The target was a spore coat protein from Clostridia, possibly a single domain of it. Its binding site was a mostly helical surface on which hydrophobic side chains lay among polar and charged ones.

Target sequence: MQNITDREILNVLLDQHKLGASSLTNMILESTNQYLRNDATSILTKTFQHQKQIHDLMTQKGWYQTQNASQQDISRAQQEMANIQQSAGM

Starting minibinder, 85 residues: SLRRARIRVLSISANSDDPEEVFNRVKEVVERYLEENPDLSDGDRILIELAKFLLLILKLIVKYPDDPRLRRLFRKMVDLVRAYR

In silico complex, binder last:
Amino acid sequence: MQNITDREILNVLLDQHKLGASSLTNMILESTNQYLRNDATSILTKTFQHQKQIHDLMTQKGWYQTQNASQQDISRAQQEMANIQQSAGM
Amino acid sequence: SLRRARIRVLSISANSDDPEEVFNRVKEVVERYLEENPDLSDGDRILIELAKFLLLILKLIVKYPDDPRLRRLFRKMVDLVRAYR
């Protein structure tokens, strides 16, 4: 039986909160139902608070690589672009 | 176990089209887990936050059952958890 680590669960939670924030914002902006807009706005606020709590926990645990992870993401994107340019003969 | 409780929550979410029934059953699983495990580990706290977030979305679905965007959001959230296995 496969076990999911706490680190992997926190990453899923962060992705869920990002998805939730994006989706709720679109629903709010597109909705003409004021009751739905108000309720979704309240939950959006809680979504931000939950995301901060998850992020702070990951930082406390040392599971979030702030500067080095950001550098690795940039390097990964740059390498992908370089690979695409090489394949195209650029 | 914590993993089994998470799997039960996901199974309940996948197998019912009635959002009020899903809300009630998920809430029951969470409350039973808390009652049976009074000393929460860091992993337990993480799963409780996941359950609380899902319950917030379910409350919206119950209150606004005619808006399909809320059900689509909930389904996407469940699918994200399943992708991690």

Every structure and outcome here was predicted by a model, and none was checked by experiment. Each candidate carried replacements in the binder and was compared with the parent, the best design up to that point.

Predicted binding after replacing leucine 80 with threonine was about the same. On helix 4, Leu80 had rested against the target's Asp15 and Gln16, whereas the shorter threonine found no lasting partner. That packing appeared dispensable, and the starting design remained the parent.

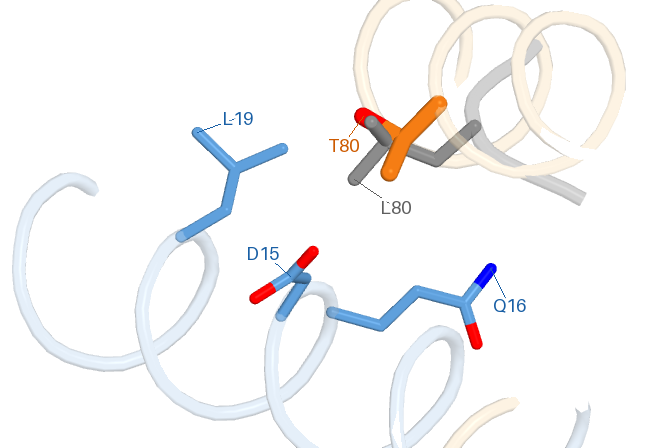
Leucine 80 to threonine, with the old side chain in gray, the new one in orange, and target Asp15, Gln16 and Leu19 in blue. These views use one predicted model apiece and draw its polar contacts as dashes; a bond that most other predictions lack is treated as absent in the text.

As I read the prediction, lysine 63 to glutamate with tyrosine 84 to phenylalanine was a loss for binding. Lys63 on helix 3 had formed a salt bridge with target Asp39, and Tyr84 on helix 4 had touched target Val12. Repulsion between the two acids was plausible, but the candidate could not be placed reliably on the target, leaving the cause open.

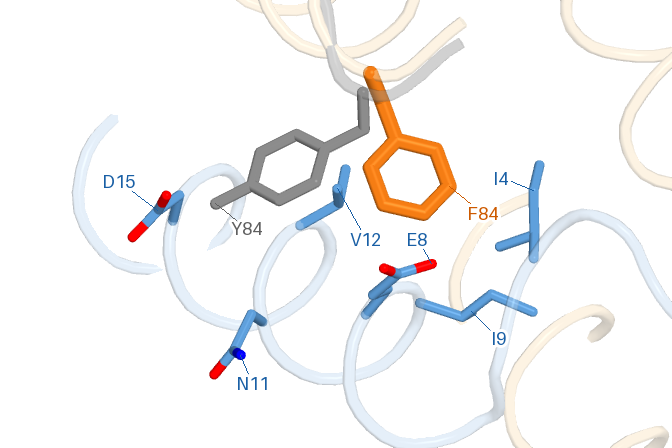
Tyrosine 84 to phenylalanine, shown with target Ile4, Glu8, Val12 and Asp15.

Helix 3 was changed by glycine 43 to aspartate and leucine 50 to alanine, and predicted binding improved. Asp43 reached the target's Leu57 and paired with its Lys61, while Ala50 still touched target Leu13. Either the added charge pair or the reduced bulk could have helped, and both replacements were carried forward.

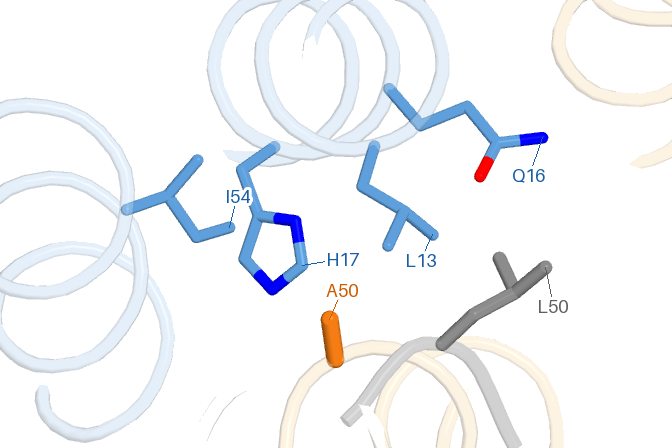
Leucine 50 to alanine, among target Leu13, Gln16, His17 and Ile54.

Modelled binding after leucine 47 to phenylalanine and lysine 63 to histidine was weaker. On helix 3, Phe47 lost the leucine's contact with target Leu10, and His63 only grazed target Asp39 where the lysine had made a salt bridge. Neither replacement was kept.

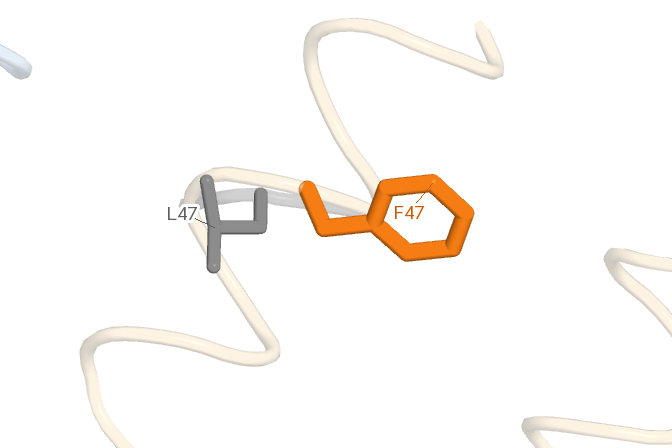
Leucine 47 to phenylalanine, with the old binder superimposed on the new pose.

Lysine 63 to leucine was, by my reading, a non-event for predicted binding. It too gave up the salt bridge to target Asp39, which suggested that the pair contributed little and made Phe47 the likelier problem in the previous candidate. The parent kept its lysine.

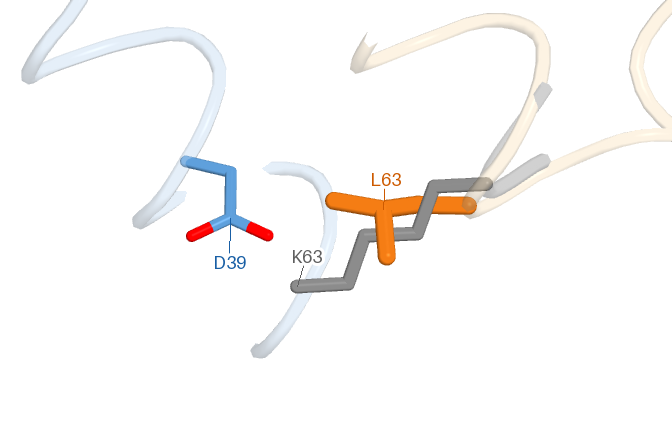
Lysine 63 to leucine, beside target Asp39.

Helix 1 was changed by arginine 6 to methionine, and a large predicted enhancement followed. The arginine had paired with target Asp6 and touched target Ile9; methionine kept the latter contact and added target Leu13. Hydrophobic packing seemed worth more here than a charge pair, even though binder Asp43 also lost its salt bridge. This candidate became the parent.

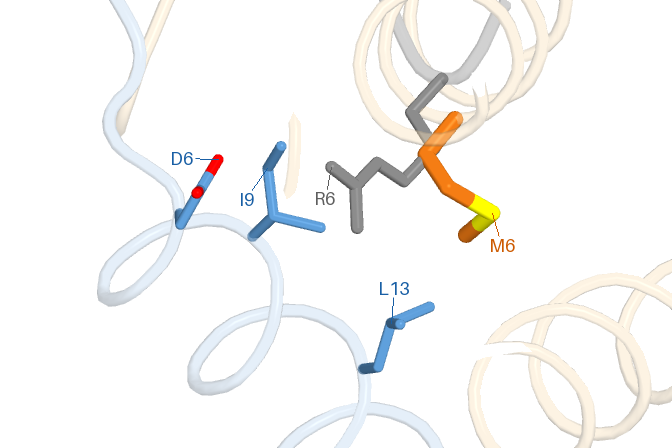
Arginine 6 to methionine, near target Asp6, Ile9 and Leu13.

Computed binding after isoleucine 46 to threonine and leucine 73 to tyrosine was weaker. Thr46 on helix 3 still met target Gln53 and Ile54, and Tyr73 on helix 4 still met target Leu19, Gly20, Ser23 and Met27. Binder Met77 lost its backbone hydrogen bond to target Gln16, but contacts at the replaced positions did not explain the decline.

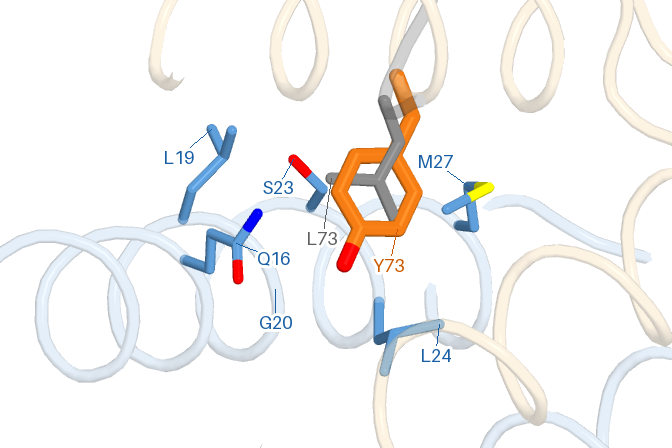
Leucine 73 to tyrosine, facing target Leu19, Gly20, Ser23 and Met27.

I took leucine 60 to histidine with arginine 69 to glutamate as a large loss for predicted binding. Glu69 on helix 4 removed a salt bridge to target Glu30, while His60 on helix 3 set a polar ring among the target's hydrophobic Leu24, Met27 and Ile43. Binder Tyr64 also lost its hydrogen bonds to the target backbone. Either replacement could have been responsible.

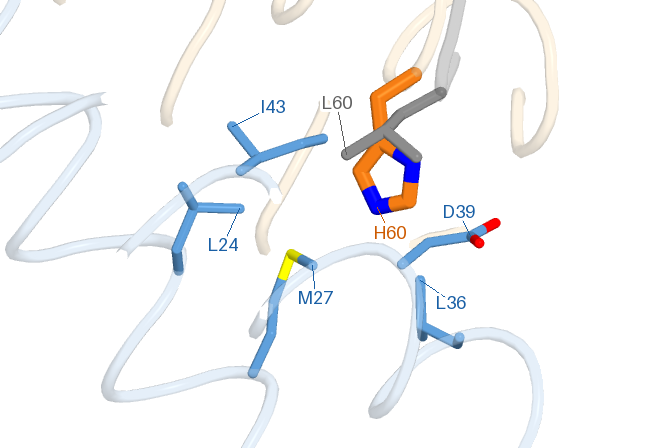
Leucine 60 to histidine, among target Leu24, Met27, Leu36, Asp39 and Ile43.

The binder was changed by aspartate 67 to lysine and leucine 80 to phenylalanine, and modelled binding was severely impaired. Lys67, in a loop, settled against target Leu36, while Phe80 kept target Asp15 but lost Gln16. Contacts also shifted at distant positions, hinting that the binder sat differently. The parent was retained.

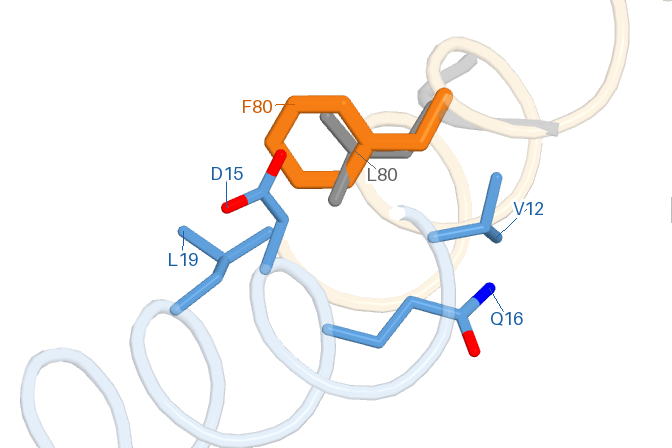
Leucine 80 to phenylalanine, near target Val12, Asp15, Gln16 and Leu19.

Predicted binding after phenylalanine 53 to asparagine was stronger. The ring on helix 3 had simply lain against target His17 and Thr47, whereas the asparagine amide formed hydrogen bonds with both and touched target Lys46 and His50. This polar patch apparently preferred a hydrogen-bonding partner. Binder Asp43 also regained its salt bridge, and Asn53 was carried forward.

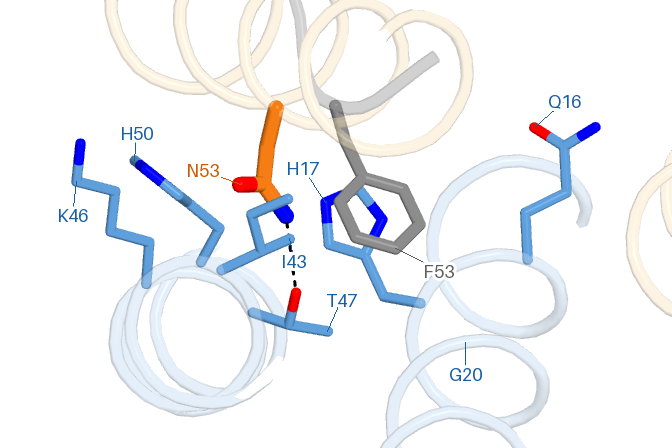
Phenylalanine 53 to asparagine, among target His17, Lys46, Thr47 and His50.

To my eye, alanine 50 to aspartate with methionine 77 to leucine was a loss for computed binding. Asp50 gained a hydrogen bond to target His50, and Leu77 on helix 4 packed against target Gln16 and Leu19, but binder Ile46 came away from target Ile54 and Leu57. Burying a charge may have cost more than the new contacts returned.

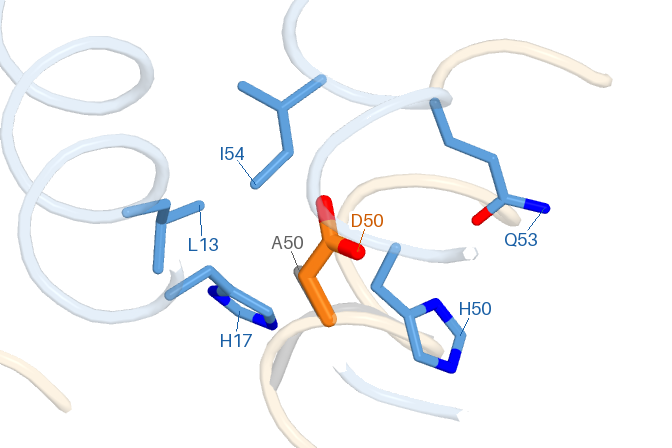
Alanine 50 to aspartate, near target Leu13, His17, His50 and Ile54.

Helix 3 was changed by isoleucine 46 to valine and asparagine 53 to isoleucine, and predicted binding suffered. Val46 met the target's Leu10, Leu57 and Trp63. Ile53 stayed against target His17 and Thr47 but could not hydrogen-bond to them, a plausible cause that this pair did not isolate.

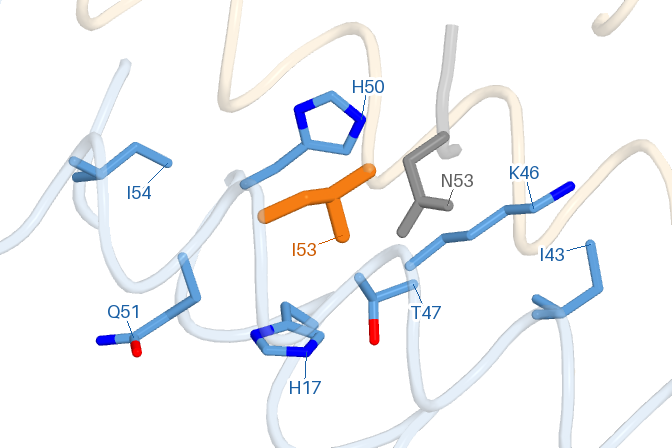
Asparagine 53 to isoleucine, shown with target His17, Thr47, His50 and Gln51.

Modelled binding after leucine 60 to phenylalanine was essentially unchanged. The ring kept target Leu36, Ala40 and Ile43 and added Leu24, Met27 and Asp39, while binder Leu56 lost packing and binder Tyr64 lost a hydrogen bond. Gains and losses may have cancelled, and the parent kept Leu60.

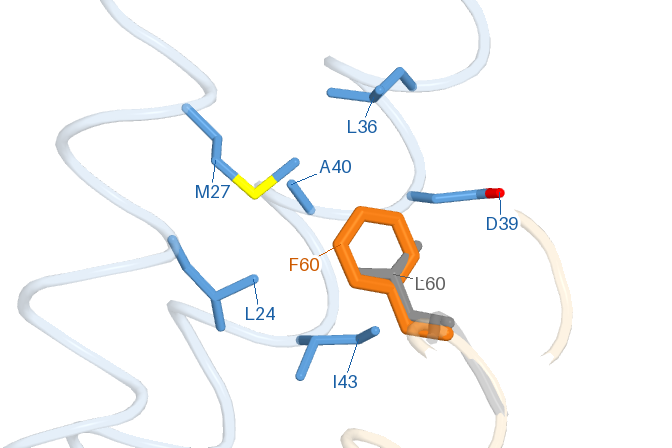
Leucine 60 to phenylalanine, among target Leu24, Met27, Leu36, Ala40 and Ile43.

I saw aspartate 43 to glycine with alanine 50 to lysine as a heavy loss for predicted binding. Gly43 gave up target Leu57 and the salt bridge to target Lys61. Lys50 touched more of the target than alanine had, but placed a long, charged side chain among its Leu10, Leu13, Leu14 and Ile54, probably a poor match. Both replacements were dropped.

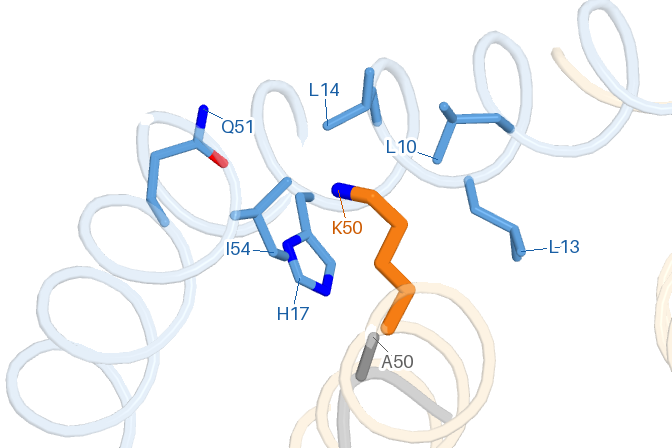
Alanine 50 to lysine, among target Leu10, Leu13, Leu14, His17 and Ile54.

The binder was changed by serine 13 to methionine and arginine 85 to glutamine, and computed binding was enhanced. Neither old residue had held a steady contact. Met13 on helix 1 only brushed target Gln16, while the terminal Gln85 met target Met1, as did binder Ile7. These modest contacts did not establish which replacement mattered, and both entered the parent.

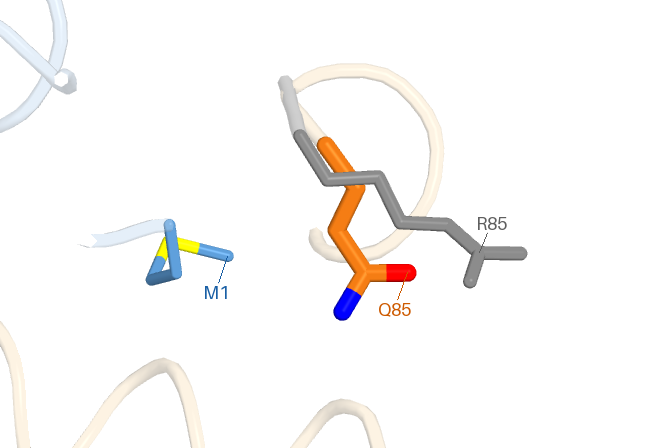
Arginine 85 to glutamine, beside target Met1.

Predicted binding after isoleucine 46 to glutamine and methionine 77 to tyrosine was much weaker. Gln46 kept target Gln53 but lost the hydrophobic Ile54 and Leu57, while the bulkier Tyr77 spread from target Gln16 onto Leu19 and Gly20. Lost packing, crowding or both could have accounted for it.

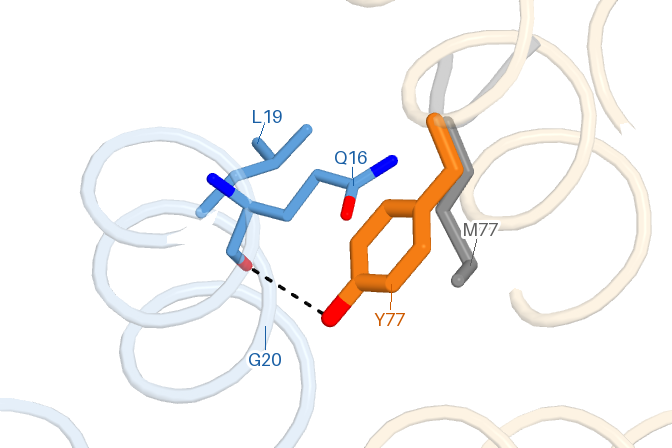
Methionine 77 to tyrosine, facing target Gln16, Leu19 and Gly20.

Asparagine 53 to isoleucine alone was, as I read it, a large loss for modelled binding. The similarly sized isoleucine touched the same target residues, His17, Lys46, Thr47 and His50, but the hydrogen bonds disappeared. That supported the inference that this position rewarded polar chemistry beyond mere fit, and Asn53 stayed.

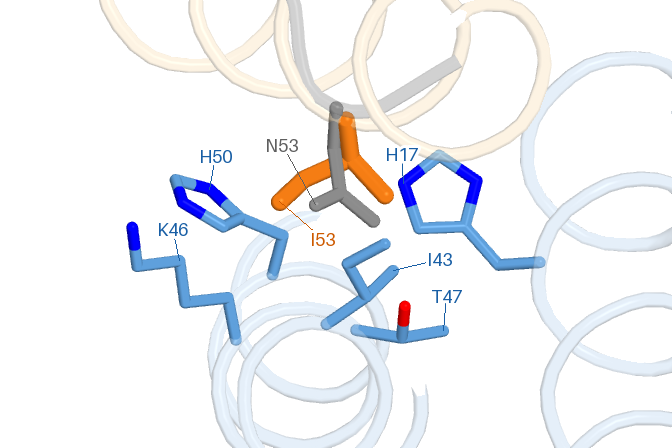
Asparagine 53 to isoleucine, among target His17, Ile43, Lys46, Thr47 and His50.

The best design overall carried Met6, Met13, Asp43, Ala50, Asn53 and Gln85. It was predicted to bind far better than the starting design, with a confidently modelled interface.

Final sequence: SLRRAMIRVLSIMANSDDPEEVFNRVKEVVERYLEENPDLSDDDRILIEAAKNLLLILKLIVKYPDDPRLRRLFRKMVDLVRAYQ

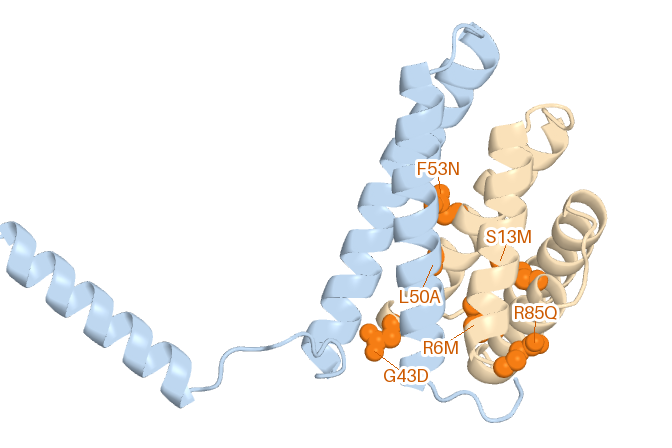
The whole final complex, with the target in pale blue, the binder in pale orange, and side chains that differ from the start as orange spheres.

The predictions favored a binder that laid helices 3 and 4 along the target, with support from helix 1. The clearest preferences, each isolated by a single replacement, were for a hydrophobic methionine at binder position 6, against target Leu13, and a hydrogen-bonding asparagine at 53, against target His17 and Thr47. Paired replacements pointed less firmly to an acid at 43 opposite target Lys61, isoleucine at 46 against target Ile54 and Leu57, a small uncharged residue at 50, and Met13 together with Gln85.

The binder's Leu47, Leu60, Leu73 and Met77 supplied further packing, Tyr64 hydrogen-bonded to the target backbone, and Arg69 paired with target Glu30. Phenylalanine at 60, leucine at 63 and threonine at 80 were each tolerated without predicted gain. The predictions argued most directly against isoleucine at 53. They also disfavored candidates with a charge at 50, a polar residue at 46 or 60, an acid at 63 or 69, or an aromatic ring at 47, 73, 77 or 80, although each of those came with a second replacement. Matching the local chemistry appeared to matter more than touching more of the target.